Mutating a minibinder against a YlbF family regulator

The site on this YlbF family regulator from Erysipelotrichia posed a mixed chemical problem: its helices presented leucines and aromatic rings alongside acidic and basic side chains. A binder had to cover the greasy surface without burying unpaired charges. The starting design approached it with two helices joined by a long loop. All structures and binding effects here were computed, not measured.

Target: MDKSVYVLAMELKQFLKEDCRLQLLDKLEIAMNQNAEVMALAYQKDIAVMEYSTTLNHFPNDAEVTVKARQQLFQKKKALDEHPLVRQYLSAYSEVRDLYFTISKILFGDLSFKMKEHP

Starting binder: SPAAAALAFIRRVLREAKRPRFNPDGEWVEPPPPDPEDEYDADPAEDRRILREMQRALRRALRRLR

Computed backbone of the complex, before any changes:
């Protein structure tokens, strides 16, 4: 007797809940939120984003103040991204992104379950 | 329709799975939203065919993922 679509979808849900890649990503998100150094770097990057955005409202893209604000944003983002914990997070993020793209392609890429097609 | 309901359930399973809170470069692409035409009822034979296609796709995904 064939399992229903709903039973199979529930099996997929359980697989995702137990998947080590998703669990690692969740653990790293928690660890980053508890790490004062990462949180300070994230805050400094967020400030640089706001300052760059404010500068763009008052000055052209090629103005010296705008270029300097963009350079500060780049430096703060680089410092955040190079933190060892953040690097681990970014690697785990990429694996989860690839997992979801793979699932989506299998489920939706070749299926003809659209109920309506153009003539 | 039964196929449309099943598709909505599958999309909900994927949406409710954990998404990363950081989206570092805007590279996370969500699955496309349901097609509004998915809410049309198909005739019973076409509905059953679509449900079988969904079953096969789910089995392939589960086998691929281990």
């Amino acid at each position: 007797m064939d399992k229903s679509v709903y039973v199979l979808a529930m099996e997929l849900k359980q697989f995702l809940k137990e998947d080590c890649r998703l669990q690692l990503l969740d653990k790293l998100e928690i660890a980053m939120n508890q790490n004062a150094e990462v949180m300070a770097l994230a805050y400094q990057k967020d400030i640089a984003v706001m300052e760059y955005s404010t500068t763009l409202n008052h000055f052209p893209n090629d103005a010296e103040v705008t270029v300097k604000a963009r350079q500060q944003l780049f430096q703060k983002k680089k410092a955040l991204d190079e933190h060892p914990l953040v690097r681990q997070y970014l690697s785990a993020y990429s694996e989860v992104r690839d997992l979801y793209f793979t699932i989506s392609k299998i489920l939706f890429g070749d299926l003809s379950f659209k109920m309506k097609e153009h003539p | 329709s039964p196929a449309a309901a099943a598709l909505a359930f599958i999309r909900r399973v994927l949406r409710e799975a954990k998404r990363p809170r950081f989206n570092p470069d805007g590279e996370w692409v969500e699955p496309p939203p349901p097609d509004p035409e998915d809410e049309y009822d198909a005739d019973p034979a076409e509905d059953r065919r679509i449900l079988r296609e969904m079953q096969r796709a789910l089995r392939r995904a589960l086998r691929r993922l281990r």

Each trial changed several binder residues in the working design, the best so far, so no outcome isolated a single mutation.

1. The first trial combined K18M, D47H, Q55N and L58E. K18 had formed salt bridges with target D26 and E29, and D47 had no steady partner. Q55 had hydrogen-bonded to the target's K3 backbone, while L58 lay against its V5, L8, A9 and L107. The result was a large predicted loss, with no reliable pose. Putting a carboxylate into that nonpolar patch was a plausible cause.

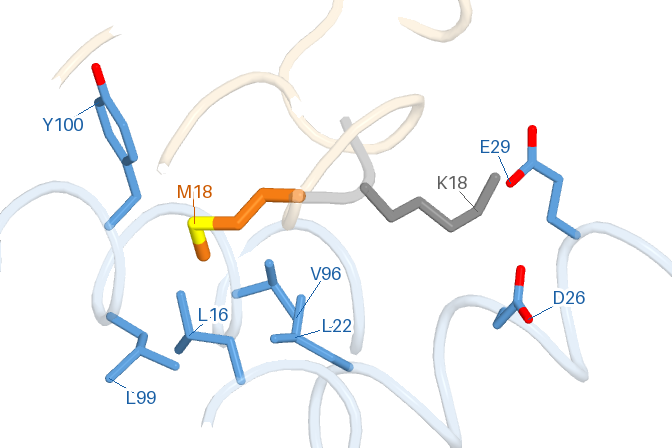
K18M near target D26 and E29, with the old side chain gray, the new one orange and target residues blue. The close-ups each come from a single predicted structure, whose polar contacts are dashed; the text goes by what most predictions agree on, which may be fewer bonds.

2. F9I, E27D and L65F altered contacts with target Y6, A9 and M10, with R97, and with F15, L99 and I103, respectively. The variant was predicted to bind worse. D27 kept the salt bridge and F65 added target T102, but I9 reached only Y6, suggesting that the smaller side chain covered too little.

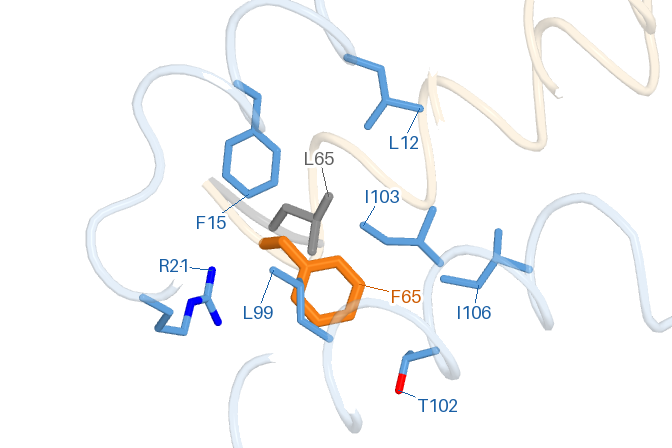
L65F with target F15, L99, T102 and I103.

3. L7G, V13A and A17L changed first-helix residues touching target F108, K13, and L16 and Y100, respectively; E37Q changed one without a steady contact. This came out far behind in the prediction and could not be placed confidently. Glycine and alanine probably gave up useful nonpolar surface, and glycine may also have loosened the helix.

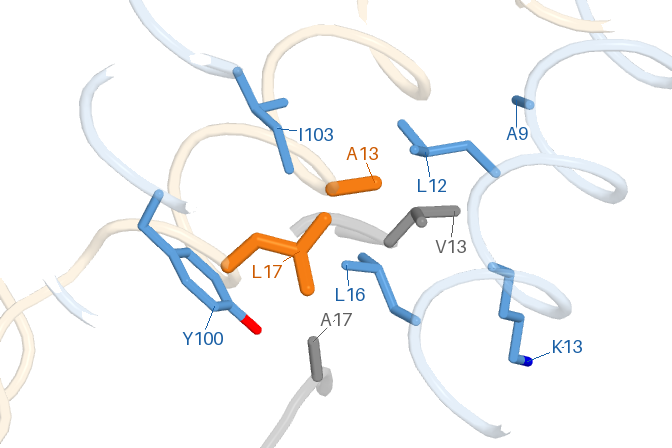
A17L and V13A, laid onto the earlier design's pose, with target K13, L16 and Y100.

4. Next came E27H, L51M and R59D. E27 had paired with target R97 and R59 with target D2, while L51 only grazed V5. The modelled interaction got weaker. M51 settled against V5, but both salt bridges went, as did binder K18's bridge to target D26. The combined loss of charge pairs may have outweighed the added packing.

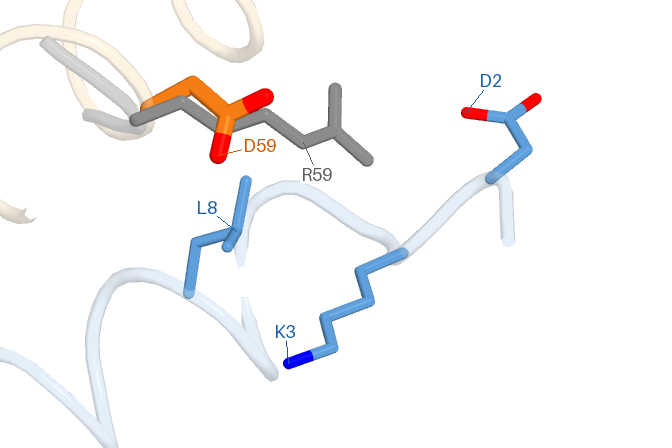
R59D with target D2, K3 and L8.

5. F22Y, E27Q and A57M were tried together. F22 had rested on target M32 and Y89, E27 had paired with R97, and A57 had touched L107. A large loss was predicted. No dependable pose remained to explain it, although glutamine could not have kept the charge pairing with R97.

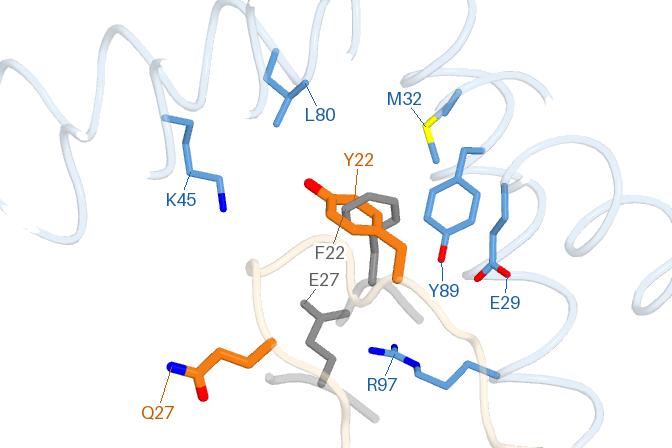
F22Y and E27Q with target M32, Y89 and R97.

6. V29M changed a loop residue with no steady contact, while Q55F and A57F put rings where the binder had met the target's K3 backbone, L8 and L107. These were expected to hurt greatly, and the pose was uncertain. Phenylalanine could not make glutamine's side-chain hydrogen bond, and the rings may have crowded the interface.

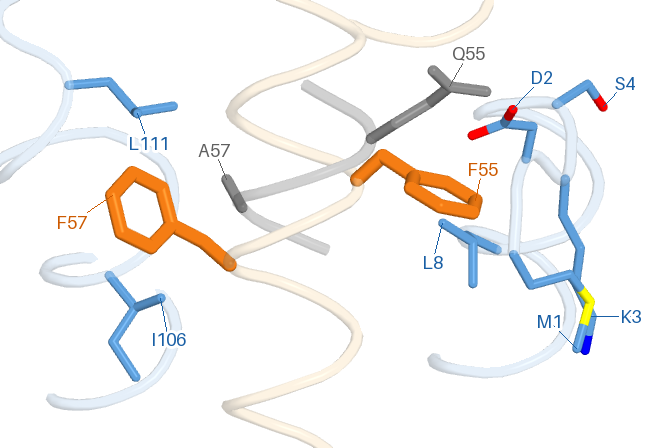
Q55F and A57F with target K3, L8 and I106.

7. Of A3K, N23S and L51I, only N23S altered a clear interaction, a hydrogen bond to target Y93; A3 had no steady contact and L51 merely brushed V5. The variant was predicted to bind far worse and had no trustworthy pose. The few contacts involved did not explain so large an effect.

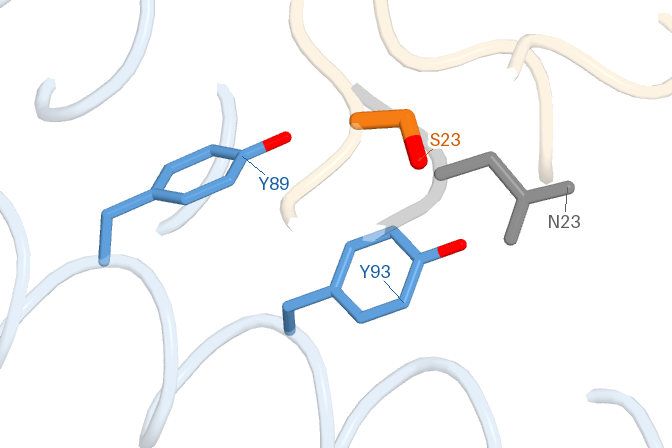
N23S with target Y89 and Y93.

8. K18Y replaced the lysine paired with target D26 and E29, while V29P and E46I changed residues without steady contacts. The variant came out ahead in the prediction and became the working design. Y18 lay among target L16, L22, V96 and Y100, P29 met Y100, and I46 stayed unengaged. Binder R19 took up a salt bridge to D26. The loop probably benefited from covering a hydrophobic patch while keeping a charge pair nearby.

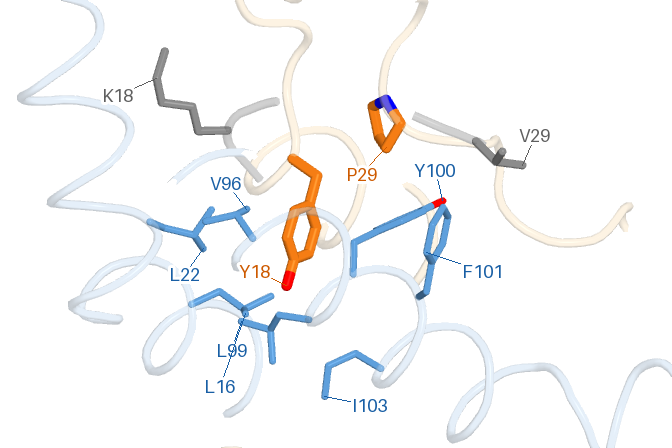
K18Y and V29P with target L16, L22, V96 and Y100.

9. L14A, R21Q, E30D and L58M followed. L14 had touched target L107 and F108, binder R21 had paired with target D26, and E30 had a backbone hydrogen bond to Y100. L58 had sat among V5, L8, A9, L12 and L107. The predicted loss was large, leaving no credible pose. Disturbing two leucines that shared target L107 may have undermined both helices' packing.

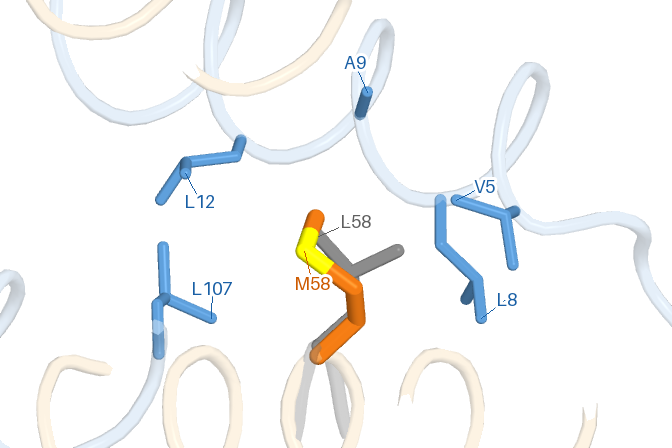
L58M with target V5, L8, A9, L12 and L107.

10. A6L and A57R enlarged alanines touching target Y6 and L107, respectively; A42Y and I46R changed unengaged positions. The modelled interaction got stronger, and all four mutations were carried forward. R57 hydrogen-bonded to the backbone of target I106, L107 and G109 and lay along L107 and L111. L6 met target V5, while Y42 and R46 found no steady partners. Arginine likely suited the carbonyls exposed at this target helix's end.

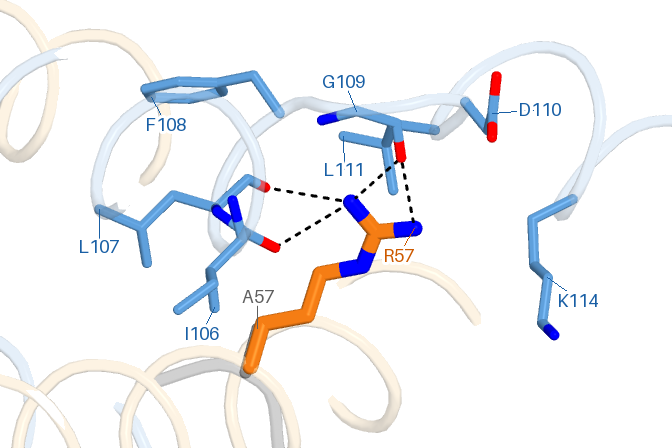
A57R with target I106, L107, G109 and L111.

11. L14F, A17G, D35S and L62K altered residues that had touched target L107, L16, S112 (faintly), and E11 and L12, respectively. They brought a large predicted loss. F14 turned to target Y100, I103 and S104, G17 lost L16, and S35 had no steady contact. K62 paired with E11 but came near the like-charged target K3. The new salt bridge apparently could not repay the disrupted packing.

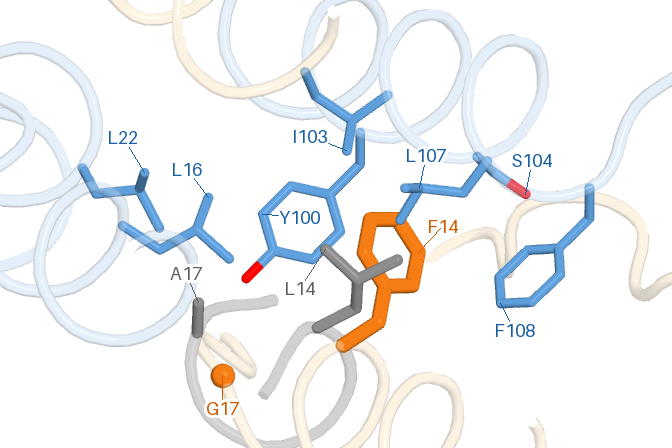
L14F and A17G with target L16, Y100, I103 and L107.

12. With A17L, F22M, P29V and R57G, the contacts at stake were target L16; E29, M32 and Y89; F101; and the backbone around L107. The variant was predicted to bind worse. V29 kept F101, but M22 and G57 made only slight contact. L17 reached target L22, V96 and Y100, while binder Y18 lost L16 and L22, suggesting competition for one patch.

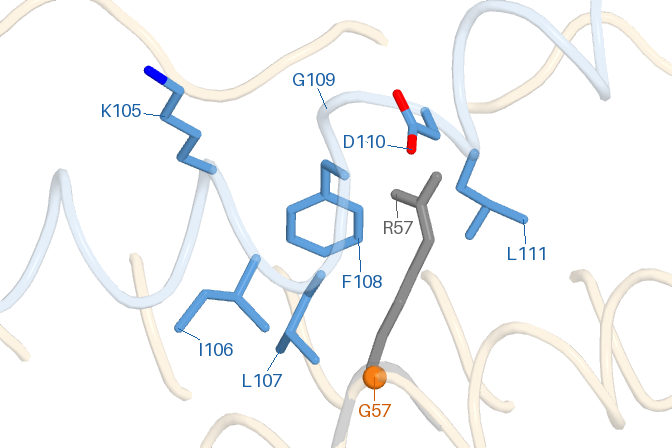
R57G with target I106, L107, G109 and L111.

13. L7M, P29F, R59H and R60M changed residues touching target F108 and L111, F101, D2 and L8, and I106, respectively. The prediction was essentially unchanged, and the working design stayed. M7 kept F108, F29 met R97 and Y100, H59 kept L8, and M60 kept I106. The salt bridge to D2 vanished, so it seemed dispensable in this combination.

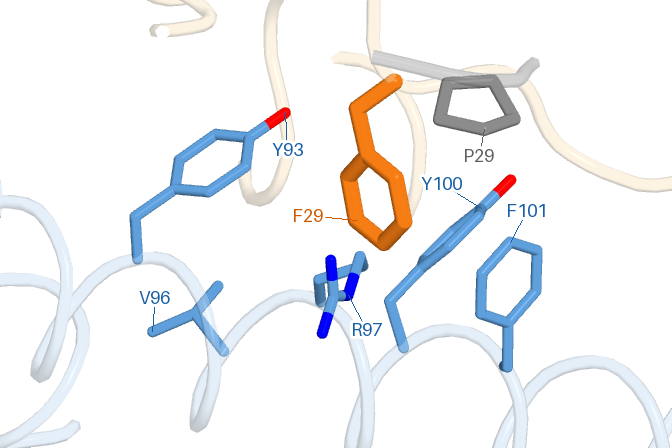
P29F with target R97, Y100 and F101.

14. D25E lengthened the partner of target K77. M54W, Q55W and L58G changed second-helix residues that had met target L107 and L111, K3 and V5, and the L8, A9, L12 and L107 patch, respectively. The set came out far behind in the prediction, without a convincing pose. Two bulky rings beside a glycine-sized hole probably spoiled the helix's fit.

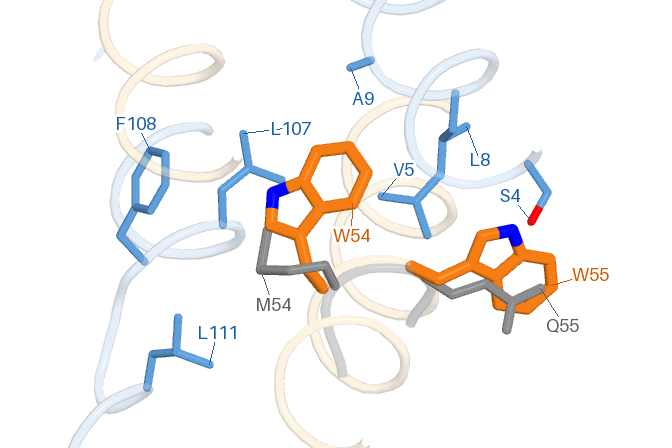
M54W and Q55W with target V5, L8, L107 and L111.

15. F22L, R57S and L62M replaced residues contacting target E29, M32 and Y89, the backbone around L107, and E11 and L12, respectively. Predicted binding stayed about level, so none was kept. The pose shifted: binder L22 met target Y93, V96, R97 and Y100, S57 retained a hydrogen bond to the I106 backbone, and M62 added F15. The new packing may have offset what arginine had supplied.

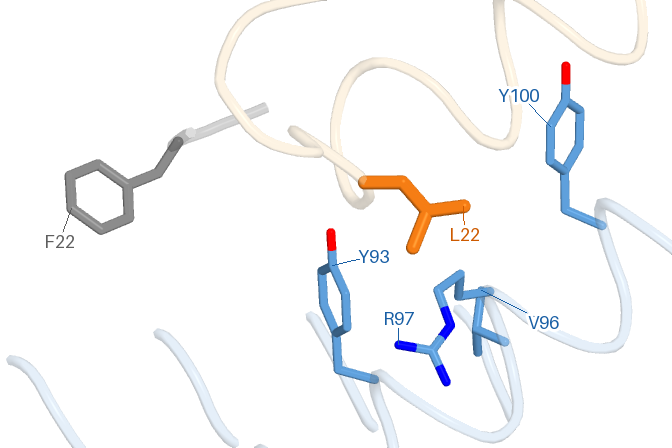
F22L with target Y93, V96, R97 and Y100, the old binder laid onto the new pose.

16. L6V, D25Y and P29G came next. L6 had touched target V5 and P29 target F101, while D25 had paired with K77 but sat near the like-charged D81. No real change was predicted, and the working design stood. V6 added target Y6, Y25 hydrogen-bonded to D81 and touched L90, and G29 scarcely reached the target. Gains and losses plausibly cancelled.

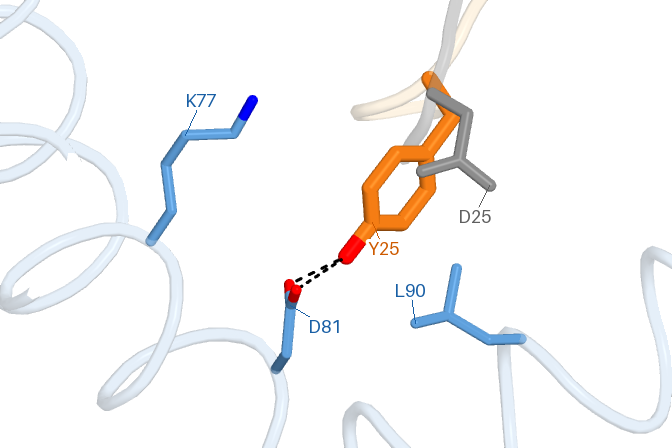
D25Y with target K77, D81 and L90.

17. L58Y, L62I and R64V changed residues resting on target L8, A9, L12 and L107, on E11 and L12, and on T102, I103 and I106, respectively. The modelled interaction got much weaker. Y58 lost L107, I62 traded its partners for F15, and V64 lost I106. Binder L14 also left L107. Shape evidently mattered here as well as hydrophobicity.

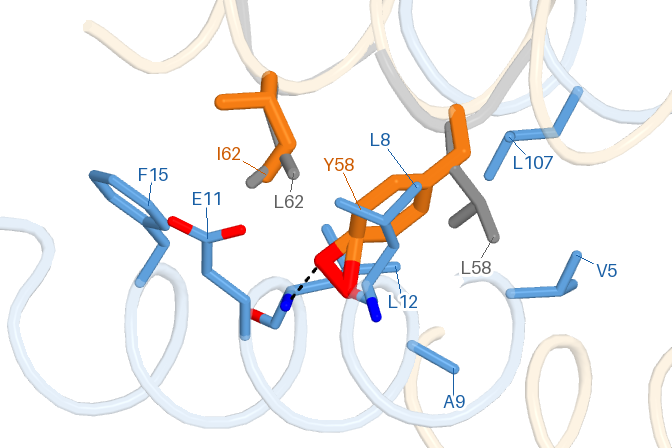
L58Y and L62I with target L8, L12, F15 and L107.

18. R19V removed the partner of target D26 and E29, A61L enlarged a residue touching I103 and L107, and R64Q changed one lying along T102, I103 and I106. The variant came out about even in the prediction and was not adopted. L61 added target L12 and I106, while V19 and Q64 made only faint contact. Extra packing may have balanced the lost salt bridges.

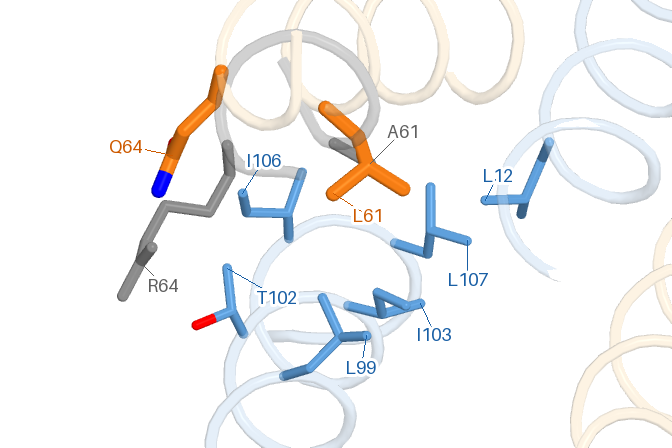
A61L and R64Q with target L12, T102, I103 and I106.

19. L14R, Y18K, D47E and R57A were combined. L14 had touched target L107, Y18 had covered the L16, L22, V96 and Y100 patch, D47 had no steady partner, and R57 had bonded to the target backbone. A large loss was predicted, and no pose was reliable. Two earlier substitutions had been undone, and arginine at 14 probably brought a charge into nonpolar surroundings.

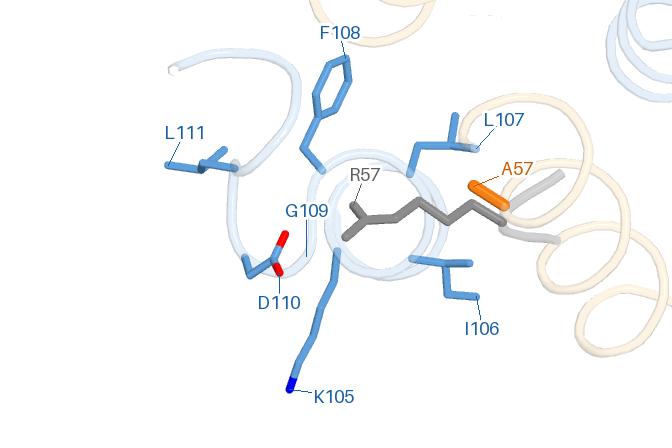
R57A with target I106, L107, G109 and L111.

The best design overall came from trial 10 and carried A6L, K18Y, V29P, A42Y, E46R and A57R. It was predicted to bind far better than the start, with a confidently modelled interface.

Final binder: SPAAALLAFIRRVLREAYRPRFNPDGEWPEPPPPDPEDEYDYDPARDRRILREMQRRLRRALRRLR

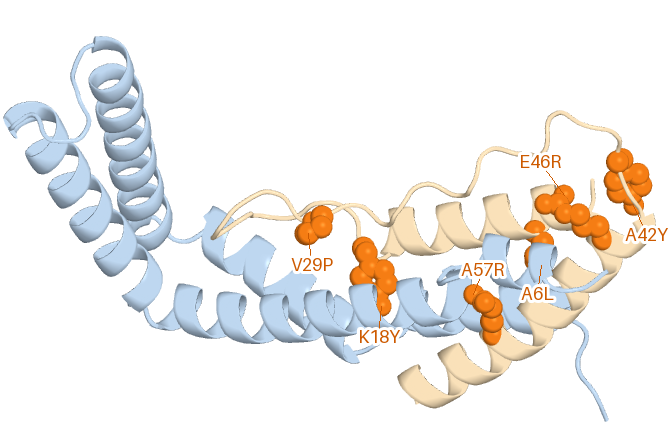
The final complex, with the target pale blue, the binder pale orange and side chains that differ from the start as orange spheres.

The predictions favored a nonpolar center with polar partners at its edges. Binder L14 and L58 met at target L107, and Q55 bonded to the target's K3 backbone. Every variant replacing any of these three suffered a large predicted loss, though always alongside other mutations. Binder L7, I10, L62 and L65 extended the hydrophobic cover, as did F22 and W28 in the loop.

The predictions also favored tyrosine at binder position 18, against target L16, L22, V96 and Y100, and a hydrogen-bond donor at 57, with arginine reaching further than serine. Basic loop residues complemented target D26 and E29, although individual salt bridges could be traded away, and binder positions 6, 25 and 29 tolerated some variety. The changes to avoid were charges, holes or large rings at 14 and 58, bulky aromatics at 55, and probably extra bulk at 17 beside Y18.